# Reading side-chain swaps in a minibinder for a Kribbella acetyltransferase

The starting design is an 83-residue minibinder, and the prediction cannot say with confidence how it sits on its target, a GNAT family N-acetyltransferase from Kribbella (possibly one domain of it). Every structure and outcome here reflects a computational view of the interface, with nothing measured in a lab.

Target: MHDGSPVGLIGYVDERPAAWCAVAPRTEYYAIVHSRALPIDEPDDESIWAINCLFVKSGYRGRGTTLPMVEAAVEYARGSGARMVEAYPVKAMPGDPGRGVLSTFLAAGFTVYGEERTTAKRNVVVRRSL

Starting design: SEQEVMRELIKSLGSRAMVFELVTKDVIPYFLRLSRREDGERAFRELMALKAAGKLPTAEIVIRISPSNPEARNVTVRVLRAQ

Modelled complex:
């Protein structure tokens, strides 16, 4: 994609790249905007940003890197003019943690959104107003 | 360059800081997480001093208390893209 390279953050632990995060306006994530299983409101609102992917190298997991990475992604969105950050974590393990785990986002100040309209089996929408 | 100044500061912080950089063709924001309040407040003062000395002329520097750990500080430095 012309703008198809992912926008993201690289996290460093002891000066080594250990983690990264995909974060951009939610409108850039087609699968999210057109989800039938998650309550995606205001799908054209460019001021809503999404954290779509979280990755931590296996040797660095369990070190508390994910939570600071979420906080950094929020600050990046804030500095770019976002008024809201959304994410789509798994509710609990076991599950695919590629979009993160709910407890991480709750600790980062996100709240569950639209759970009563959520038909996804393992994931929920969380939001944090900026 | 402001990027070189930031690199030198980050090096001086060593393991005290977890660093996040934007991965794009334009590297503008730096996000420094300091797990100890004293380290975060010192880093912020050092950044403000560098700005006052003209070494970070375009930088916007913000310090916030981490919502996940009240002893941690999130220091963001946003450098404007060169015109």
């Amino acid at each position: 994609m012309h703008d198809g390279s992912p926008v993201g953050l690289i996290g460093y632990v002891d000066e080594r790249p250990a983690a990264w995060c995909a974060v951009a306006p939610r409108t850039e994530y087609y699968a999210i905007v057109h989800s039938r299983a998650l309550p995606i409101d205001e799908p054209d609102d460019e001021s809503i940003w999404a954290i779509n992917c979280l990755f931590v190298k296996s040797g660095y997991r369990g070190r508390g890197t994910t939570l600071p990475m979420v906080e950094a992604a929020v600050e990046y969105a804030r500095g770019s003019g976002a008024r809201m950050v959304e994410a789509y974590p798994v509710k609990a393990m076991p599950g695919d943690p590629g979009r993160g785990v709910l407890s991480t986002f709750l600790a980062a100040g996100f709240t569950v959104y639209g759970e009563e309209r959520t038909t996804a089996k393992r994931n929920v929408v969380v939001r944090r107003s900026l | 360059s402001e990027q070189e100044v930031m690199r030198e500061l980050i090096k001086s912080l060593g393991s005290r800081a977890m660093v996040f950089e934007l991965v794009t063709k334009d590297v503008i924001p730096y996000f420094l997480r300091l797990s100890r309040r004293e380290d975060g407040e010192r880093a912020f003062r050092e950044l403000m001093a560098l700005k006052a000395a003209g070494k970070l002329p375009t930088a916007e520097i913000v310090i916030r208390i981490s919502p996940s750990n009240p002893e941690a500080r999130n220091v963001t430095v946003r450098v404007l893209r060169a015109q």

Each variant is built on the running best and compared with it. Swaps always refer to binder residues.

## V19->S and E21->D

Both swaps fall in the binder's first strand, one trading valine for a small polar residue and the other shortening an acid. With the starting design unplaced, neither old residue has known contacts.

The variant ranks worse and is dropped. It also lacks a reliable placement, so contacts cannot explain the result. Serine and aspartate both suit strands less well than the residues they replace, which may contribute.

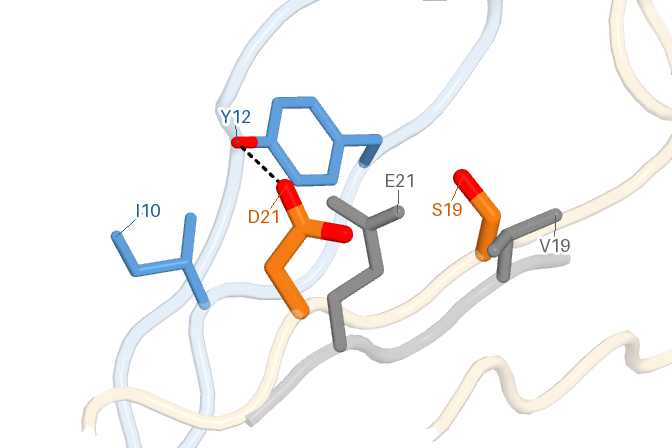
V19->S and E21->D near target I10 and Y12, with old side chains in gray, new ones in orange and target residues in blue. Dashes in these pictures mark polar contacts in a single prediction; the text goes by what most predictions agree on, which may be fewer bonds.

## I65->P

I65 lies in the third strand, and its contacts are likewise unknown.

Proline ranks better and becomes the running best, and the binder now has a defined place on the target. P65 itself makes no consistent contact there. Its effect is probably indirect, perhaps through restricting the backbone just before the loop that follows.

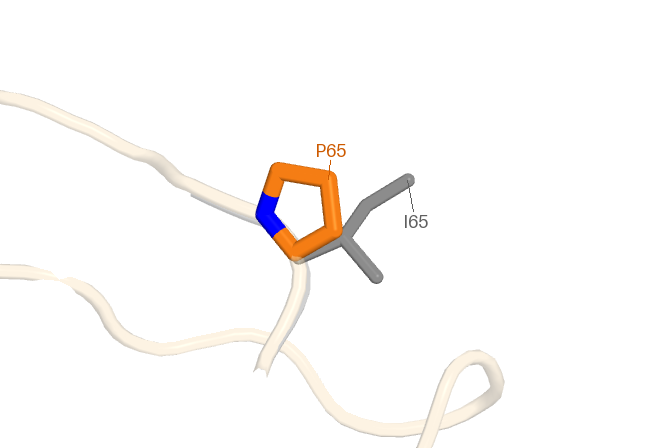
I65->P, with no target residue near enough to be drawn.

## F20->N

F20, in the first strand, rests against G11 on a target strand and T65, P68, M69 and A72 on a target helix.

Asparagine is computed to be strongly unfavorable and is discarded. The binder can no longer be placed with confidence. A small polar amide is probably a poor filling for this largely nonpolar hollow.

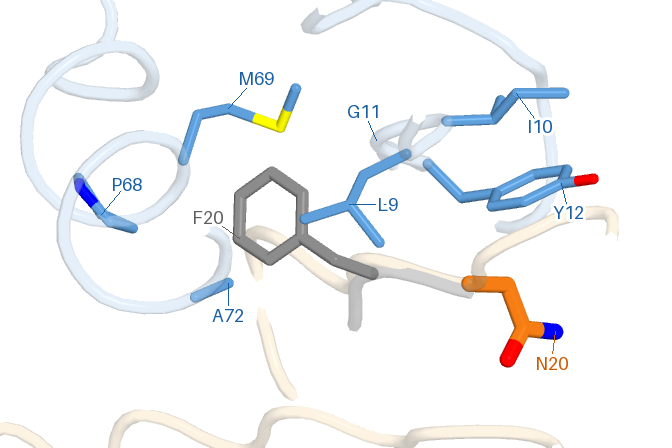
F20->N amid target G11, P68, M69 and A72.

## P67->D

The loop residue P67 touches target E71 and A108.

This variant ranks worse and is set aside. D67 forms a salt bridge with target R128, but the proline's contacts disappear, as does one between binder R78 and target G79. The new charge pair apparently cannot repay the lost packing and loop rigidity.

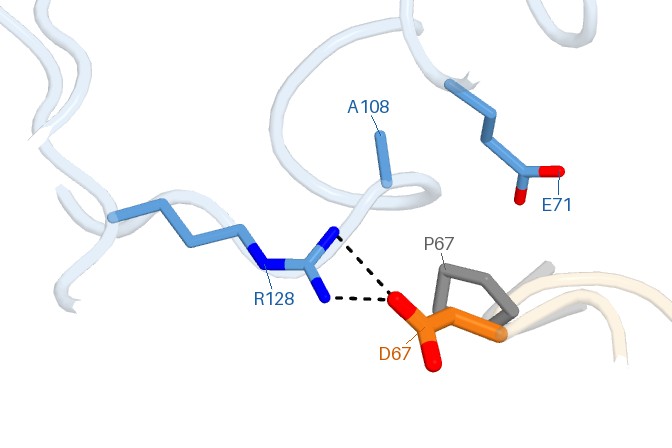
P67->D with target E71, A108 and R128.

## P29->F

P29 sits in the second strand, against target Y76.

Phenylalanine is expected to enhance affinity greatly, and it joins P65 in the running best. F29 still meets Y76, while binder F31 trades target E71 for L9 and Y76, and binder L22 reaches target V7. The contact between binder R78 and target G79 is lost. An aromatic ring offers the tyrosine more surface, and removing proline may regularize the strand, helping its neighbors settle into a hydrophobic cluster.

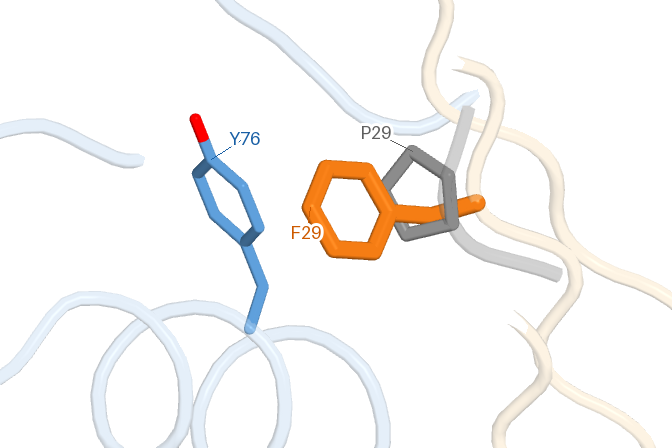
P29->F beside target Y76.

## R64->G

R64, in the third strand, makes a salt bridge with target E75 and lies against target R78, despite their like charges.

Glycine ranks worse, so arginine stays. G64 holds no lasting contact, and binder P67 leaves target A108, although binder E21 gains a hydrogen bond to target Y12. The salt bridge and packing seem to outweigh the repulsion, and glycine may also loosen the strand.

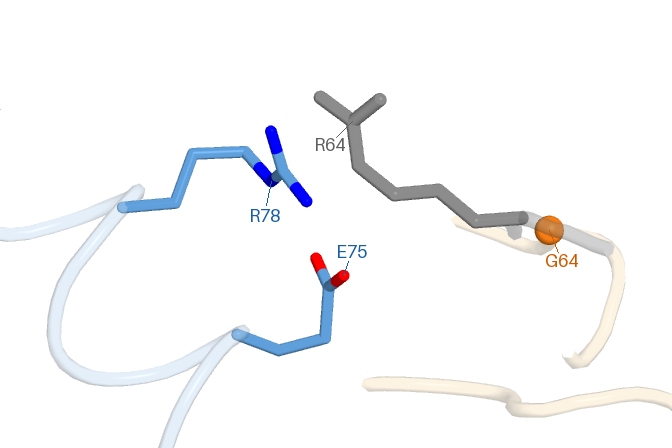
R64->G near target E75 and R78.

## F20->L

In the running best, F20 contacts target I10, G11, T65, P68, M69 and A72. Leucine keeps the position hydrophobic but is smaller and not aromatic.

The swap is expected to reduce affinity sharply and is rejected. L20 reaches only P68 and M69, and the binder moves on the target. Binder F29 and F31 find new helix contacts, but the backbone hydrogen bonds from binder V19 and E21 to target Y12 and I10 break. Hydrophobicity alone seems insufficient: the ring's size and shape probably keep the two strands aligned.

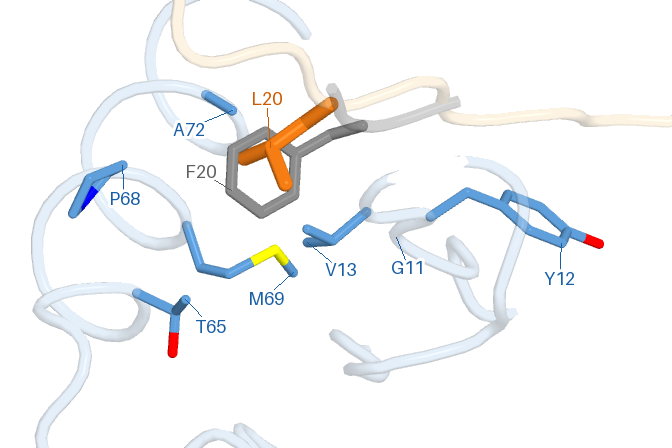
F20->L among target G11, T65, P68, M69 and A72.

## S68->R

The loop residue S68 touches target L67 and A107, and hydrogen-bonds to target E71 through both backbone and side chain.

Arginine ranks far worse and is not kept. R68 retains only A107. Binder R33 loses its salt bridge to E71, while binder F20 and P67 lose target A72 and A108. A positive charge might seem apt near a glutamate, but this spot probably needs serine's compact hydrogen-bonding geometry.

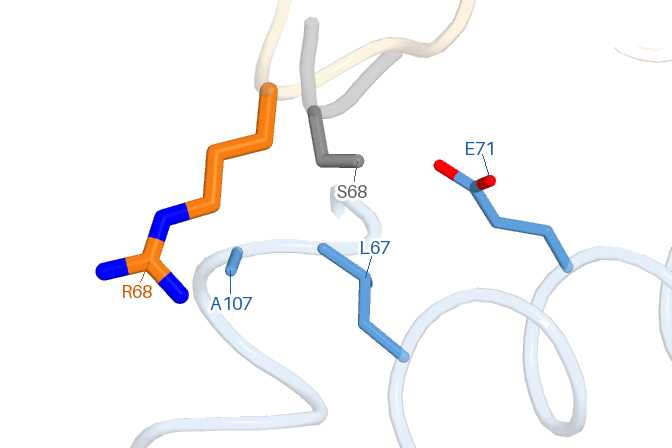
S68->R with target L67, E71 and A107.

## F20->N and R33->E

Here asparagine at position 20 accompanies a charge reversal in the second strand. F20 fills its hollow, while R33 touches target P68 and pairs with target E71.

The pair is computed to be highly unfavorable and is dropped, with the binder's placement again uncertain. E33 would plausibly repel E71, but F20->N alone caused a similar loss earlier, so the reversal's own cost is unknown.

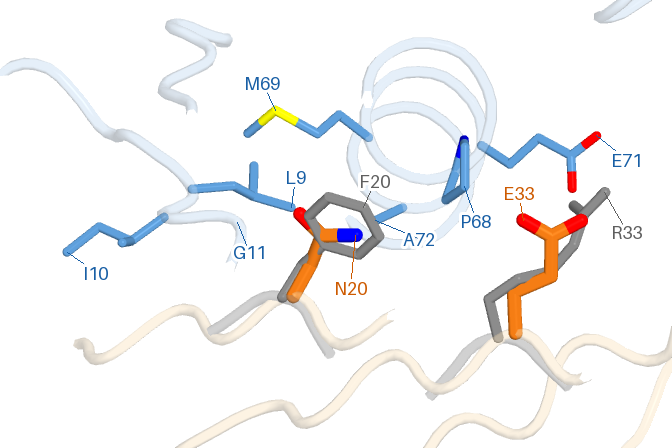
F20->N and R33->E near target G11, P68, M69, E71 and A72.

## S66->Y

S66, in the same loop as S68, hydrogen-bonds to target E71.

With tyrosine the design ranks much worse, and serine remains. Y66 leans on target P68 and E71 without that hydrogen bond. The salt bridge from binder R33 also goes, and binder P67 and S68 lose target A108 and L67. The bulky ring likely crowds a closely fitted polar network.

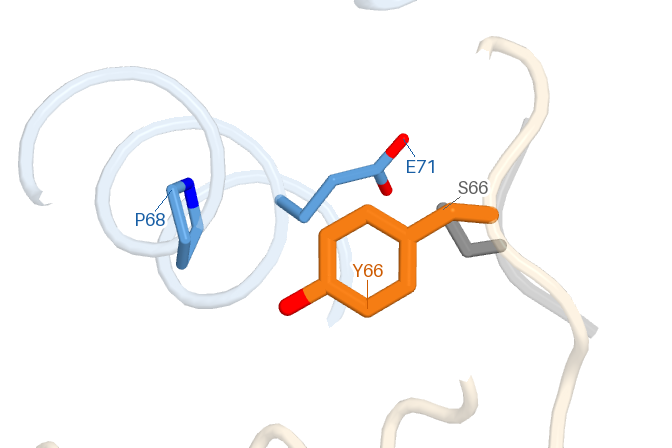
S66->Y beside target P68 and E71.

## M18->K and F31->L

M18, in the first strand, touches target T65 and P68. F31, in the second, contacts target L9, A72, E75 and Y76.

The variant ranks about level, leaving the running best unchanged. K18 keeps P68, and L31 keeps A72 and E75. Binder F29 picks up target L9 and E75, possibly compensating for the smaller leucine, though the two swaps cannot be judged separately.

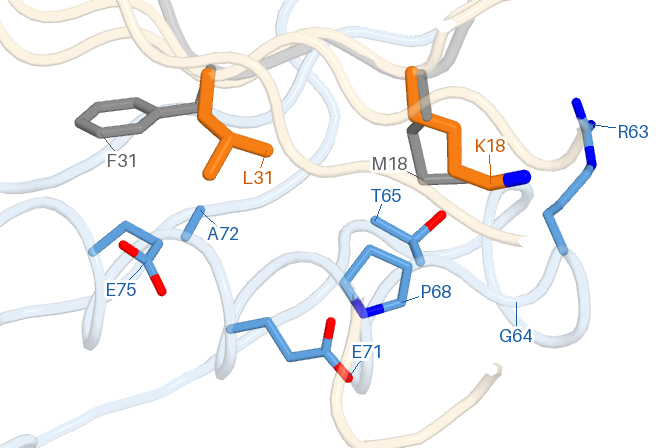
M18->K and F31->L along target T65, P68, A72 and E75.

## M18->L

Leucine offers a branched alternative to the methionine lying against target T65 and P68.

Predicted affinity is essentially unchanged, and the swap is not adopted. L18 touches the same two residues, suggesting that either shape serves.

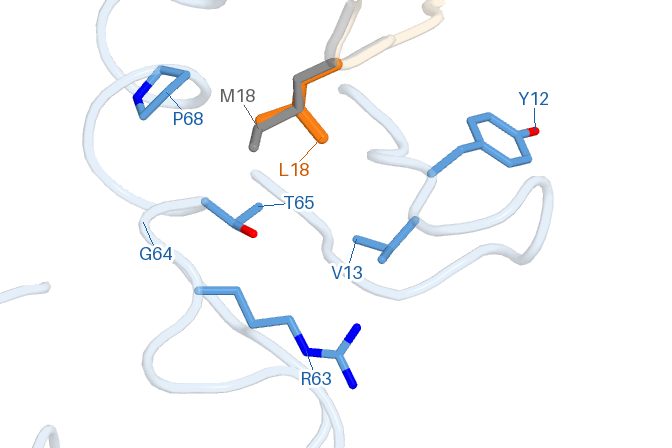
M18->L near target T65 and P68.

## M18->Q

Glutamine brings a polar tip to that same contact with target T65 and P68.

It is computed to be roughly neutral, so methionine stays. Q18 gives up T65, keeps P68 and hydrogen-bonds to the backbone of target G64, while binder E21 gains a hydrogen bond to target Y12. Position 18 appears tolerant, with P68 the contact common to every side chain tried.

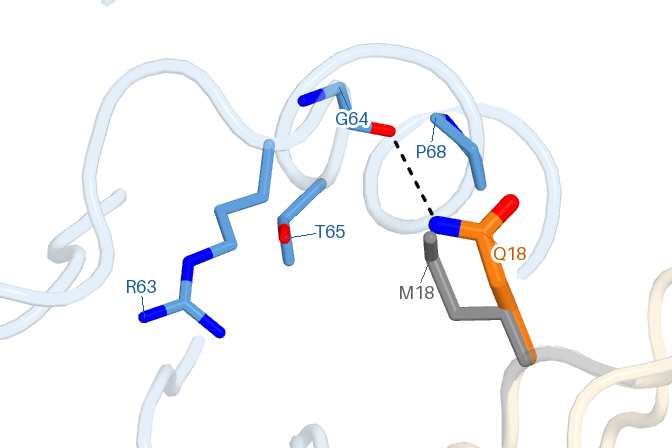
M18->Q with target G64, T65 and P68.

## L22->P

L22, in the first strand, contacts target V7, G8, L9 and Y76.

Proline ranks about the same and is not carried forward. P22 retains L9 and Y76, and binder V23 gains a backbone hydrogen bond with target G8. Meanwhile binder F31 loses target L9 and Y76, and binder F20 loses target T65. The gains and losses may simply cancel.

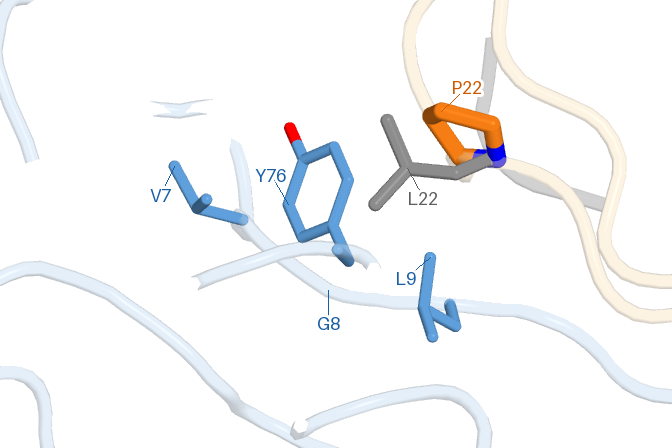
L22->P near target V7, G8, L9 and Y76.

## L22->A and R81->K

Alanine trims the leucine that reaches target V7, G8, L9 and Y76. The loop residue R81, which has no regular partner on the target, becomes lysine.

Together they are computed to be favorable, and both enter the running best. A22 touches only Y76, and K81 stays clear of the target. Binder T24 now meets Y76 too, and binder F29 reaches target G79. A smaller residue may let these neighbors approach, but proline brought no net gain here, and neither swap was tested alone.

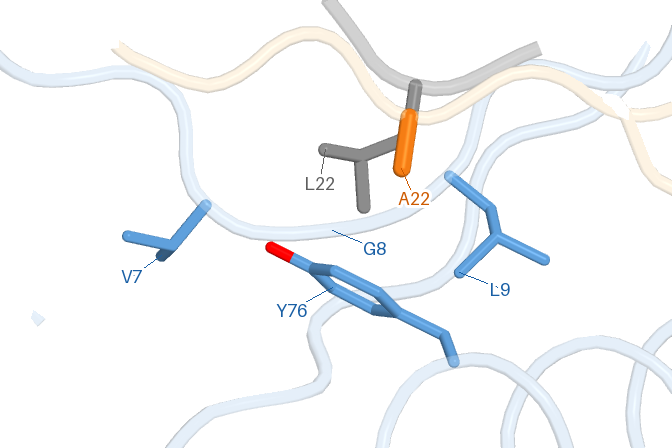
L22->A near target V7, G8, L9 and Y76.

## E21->L and N74->Q

E21 pairs through its backbone with target I10, and both touches and hydrogen-bonds to target Y12. N74, in the fourth strand, hydrogen-bonds to target E71.

This combination is expected to reduce affinity and is left behind. L21 preserves the backbone pairing and Y12 contact but loses the hydrogen bond to Y12. The longer Q74 bonds to E71's backbone and touches target E75. Either altered polar contact could be responsible.

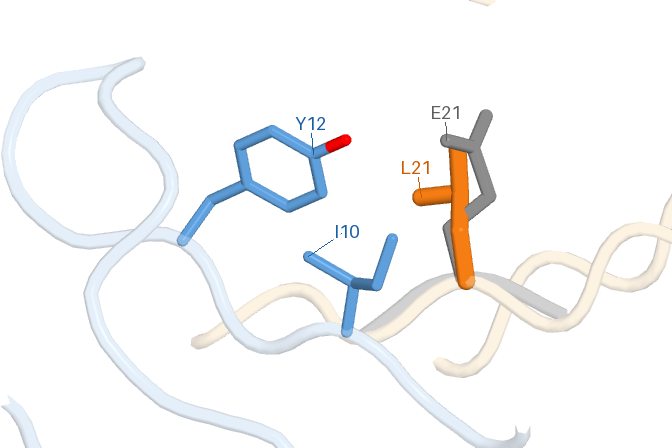
E21->L beside target I10 and Y12.

## F20->Q and N74->D

F20 now contacts target L9, G11, T65, P68, M69 and A72, and N74 has its hydrogen bond to target E71.

The variant ranks far worse and is dropped. No dependable placement emerges. Losing the ring fits the earlier results at position 20, though an aspartate near E71 could add repulsion.

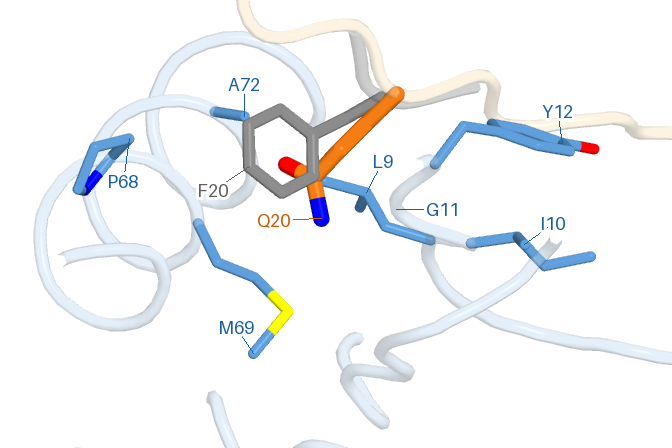
F20->Q overlaid on the earlier design's pose, near target L9, G11, P68, M69 and A72.

## The overall best design

The best design carries I65->P, P29->F, L22->A and R81->K. It ranks far better than the start, and its interface is predicted with confidence.

Final design: SEQEVMRELIKSLGSRAMVFEAVTKDVIFYFLRLSRREDGERAFRELMALKAAGKLPTAEIVIRPSPSNPEARNVTVRVLKAQ

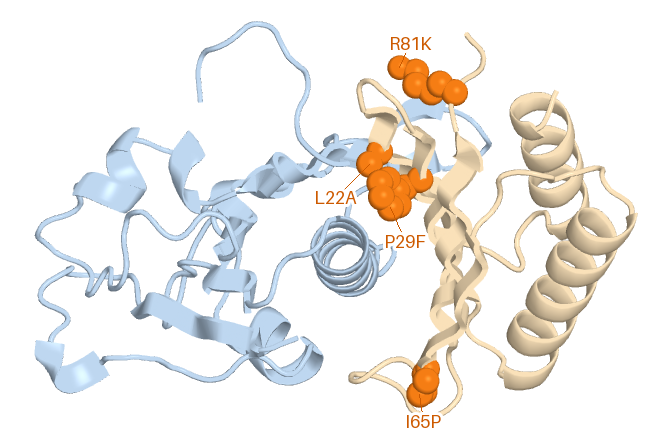
The final complex, with the target in pale blue, the binder in pale orange and side chains that differ from the start as orange spheres.

## What this target wants

The predictions favor a binder strand that pairs with target I10 and Y12 through the backbones of binder E21 and V19. Between those two, F20 fills the hollow between the target's strand and helix. Every variant lacking this ring ranks far worse, even with leucine.

Around target Y76, they favor phenylalanine over proline at binder position 29, supported by A22, T24 and F31. Leucine at 31 is tolerated in the one pairing tried, and position 18 accepts both polar and nonpolar side chains.

Target E71 draws a polar network from binder R33, S66, S68 and N74, while binder R64 pairs with target E75. The predictions favor keeping both serines small, R64 in place and proline at 65 and 67, even though P65 has no steady partner. They argue against bulk at 66 or 68, trading P67 for a salt bridge and, more tentatively, placing acids next to target E71.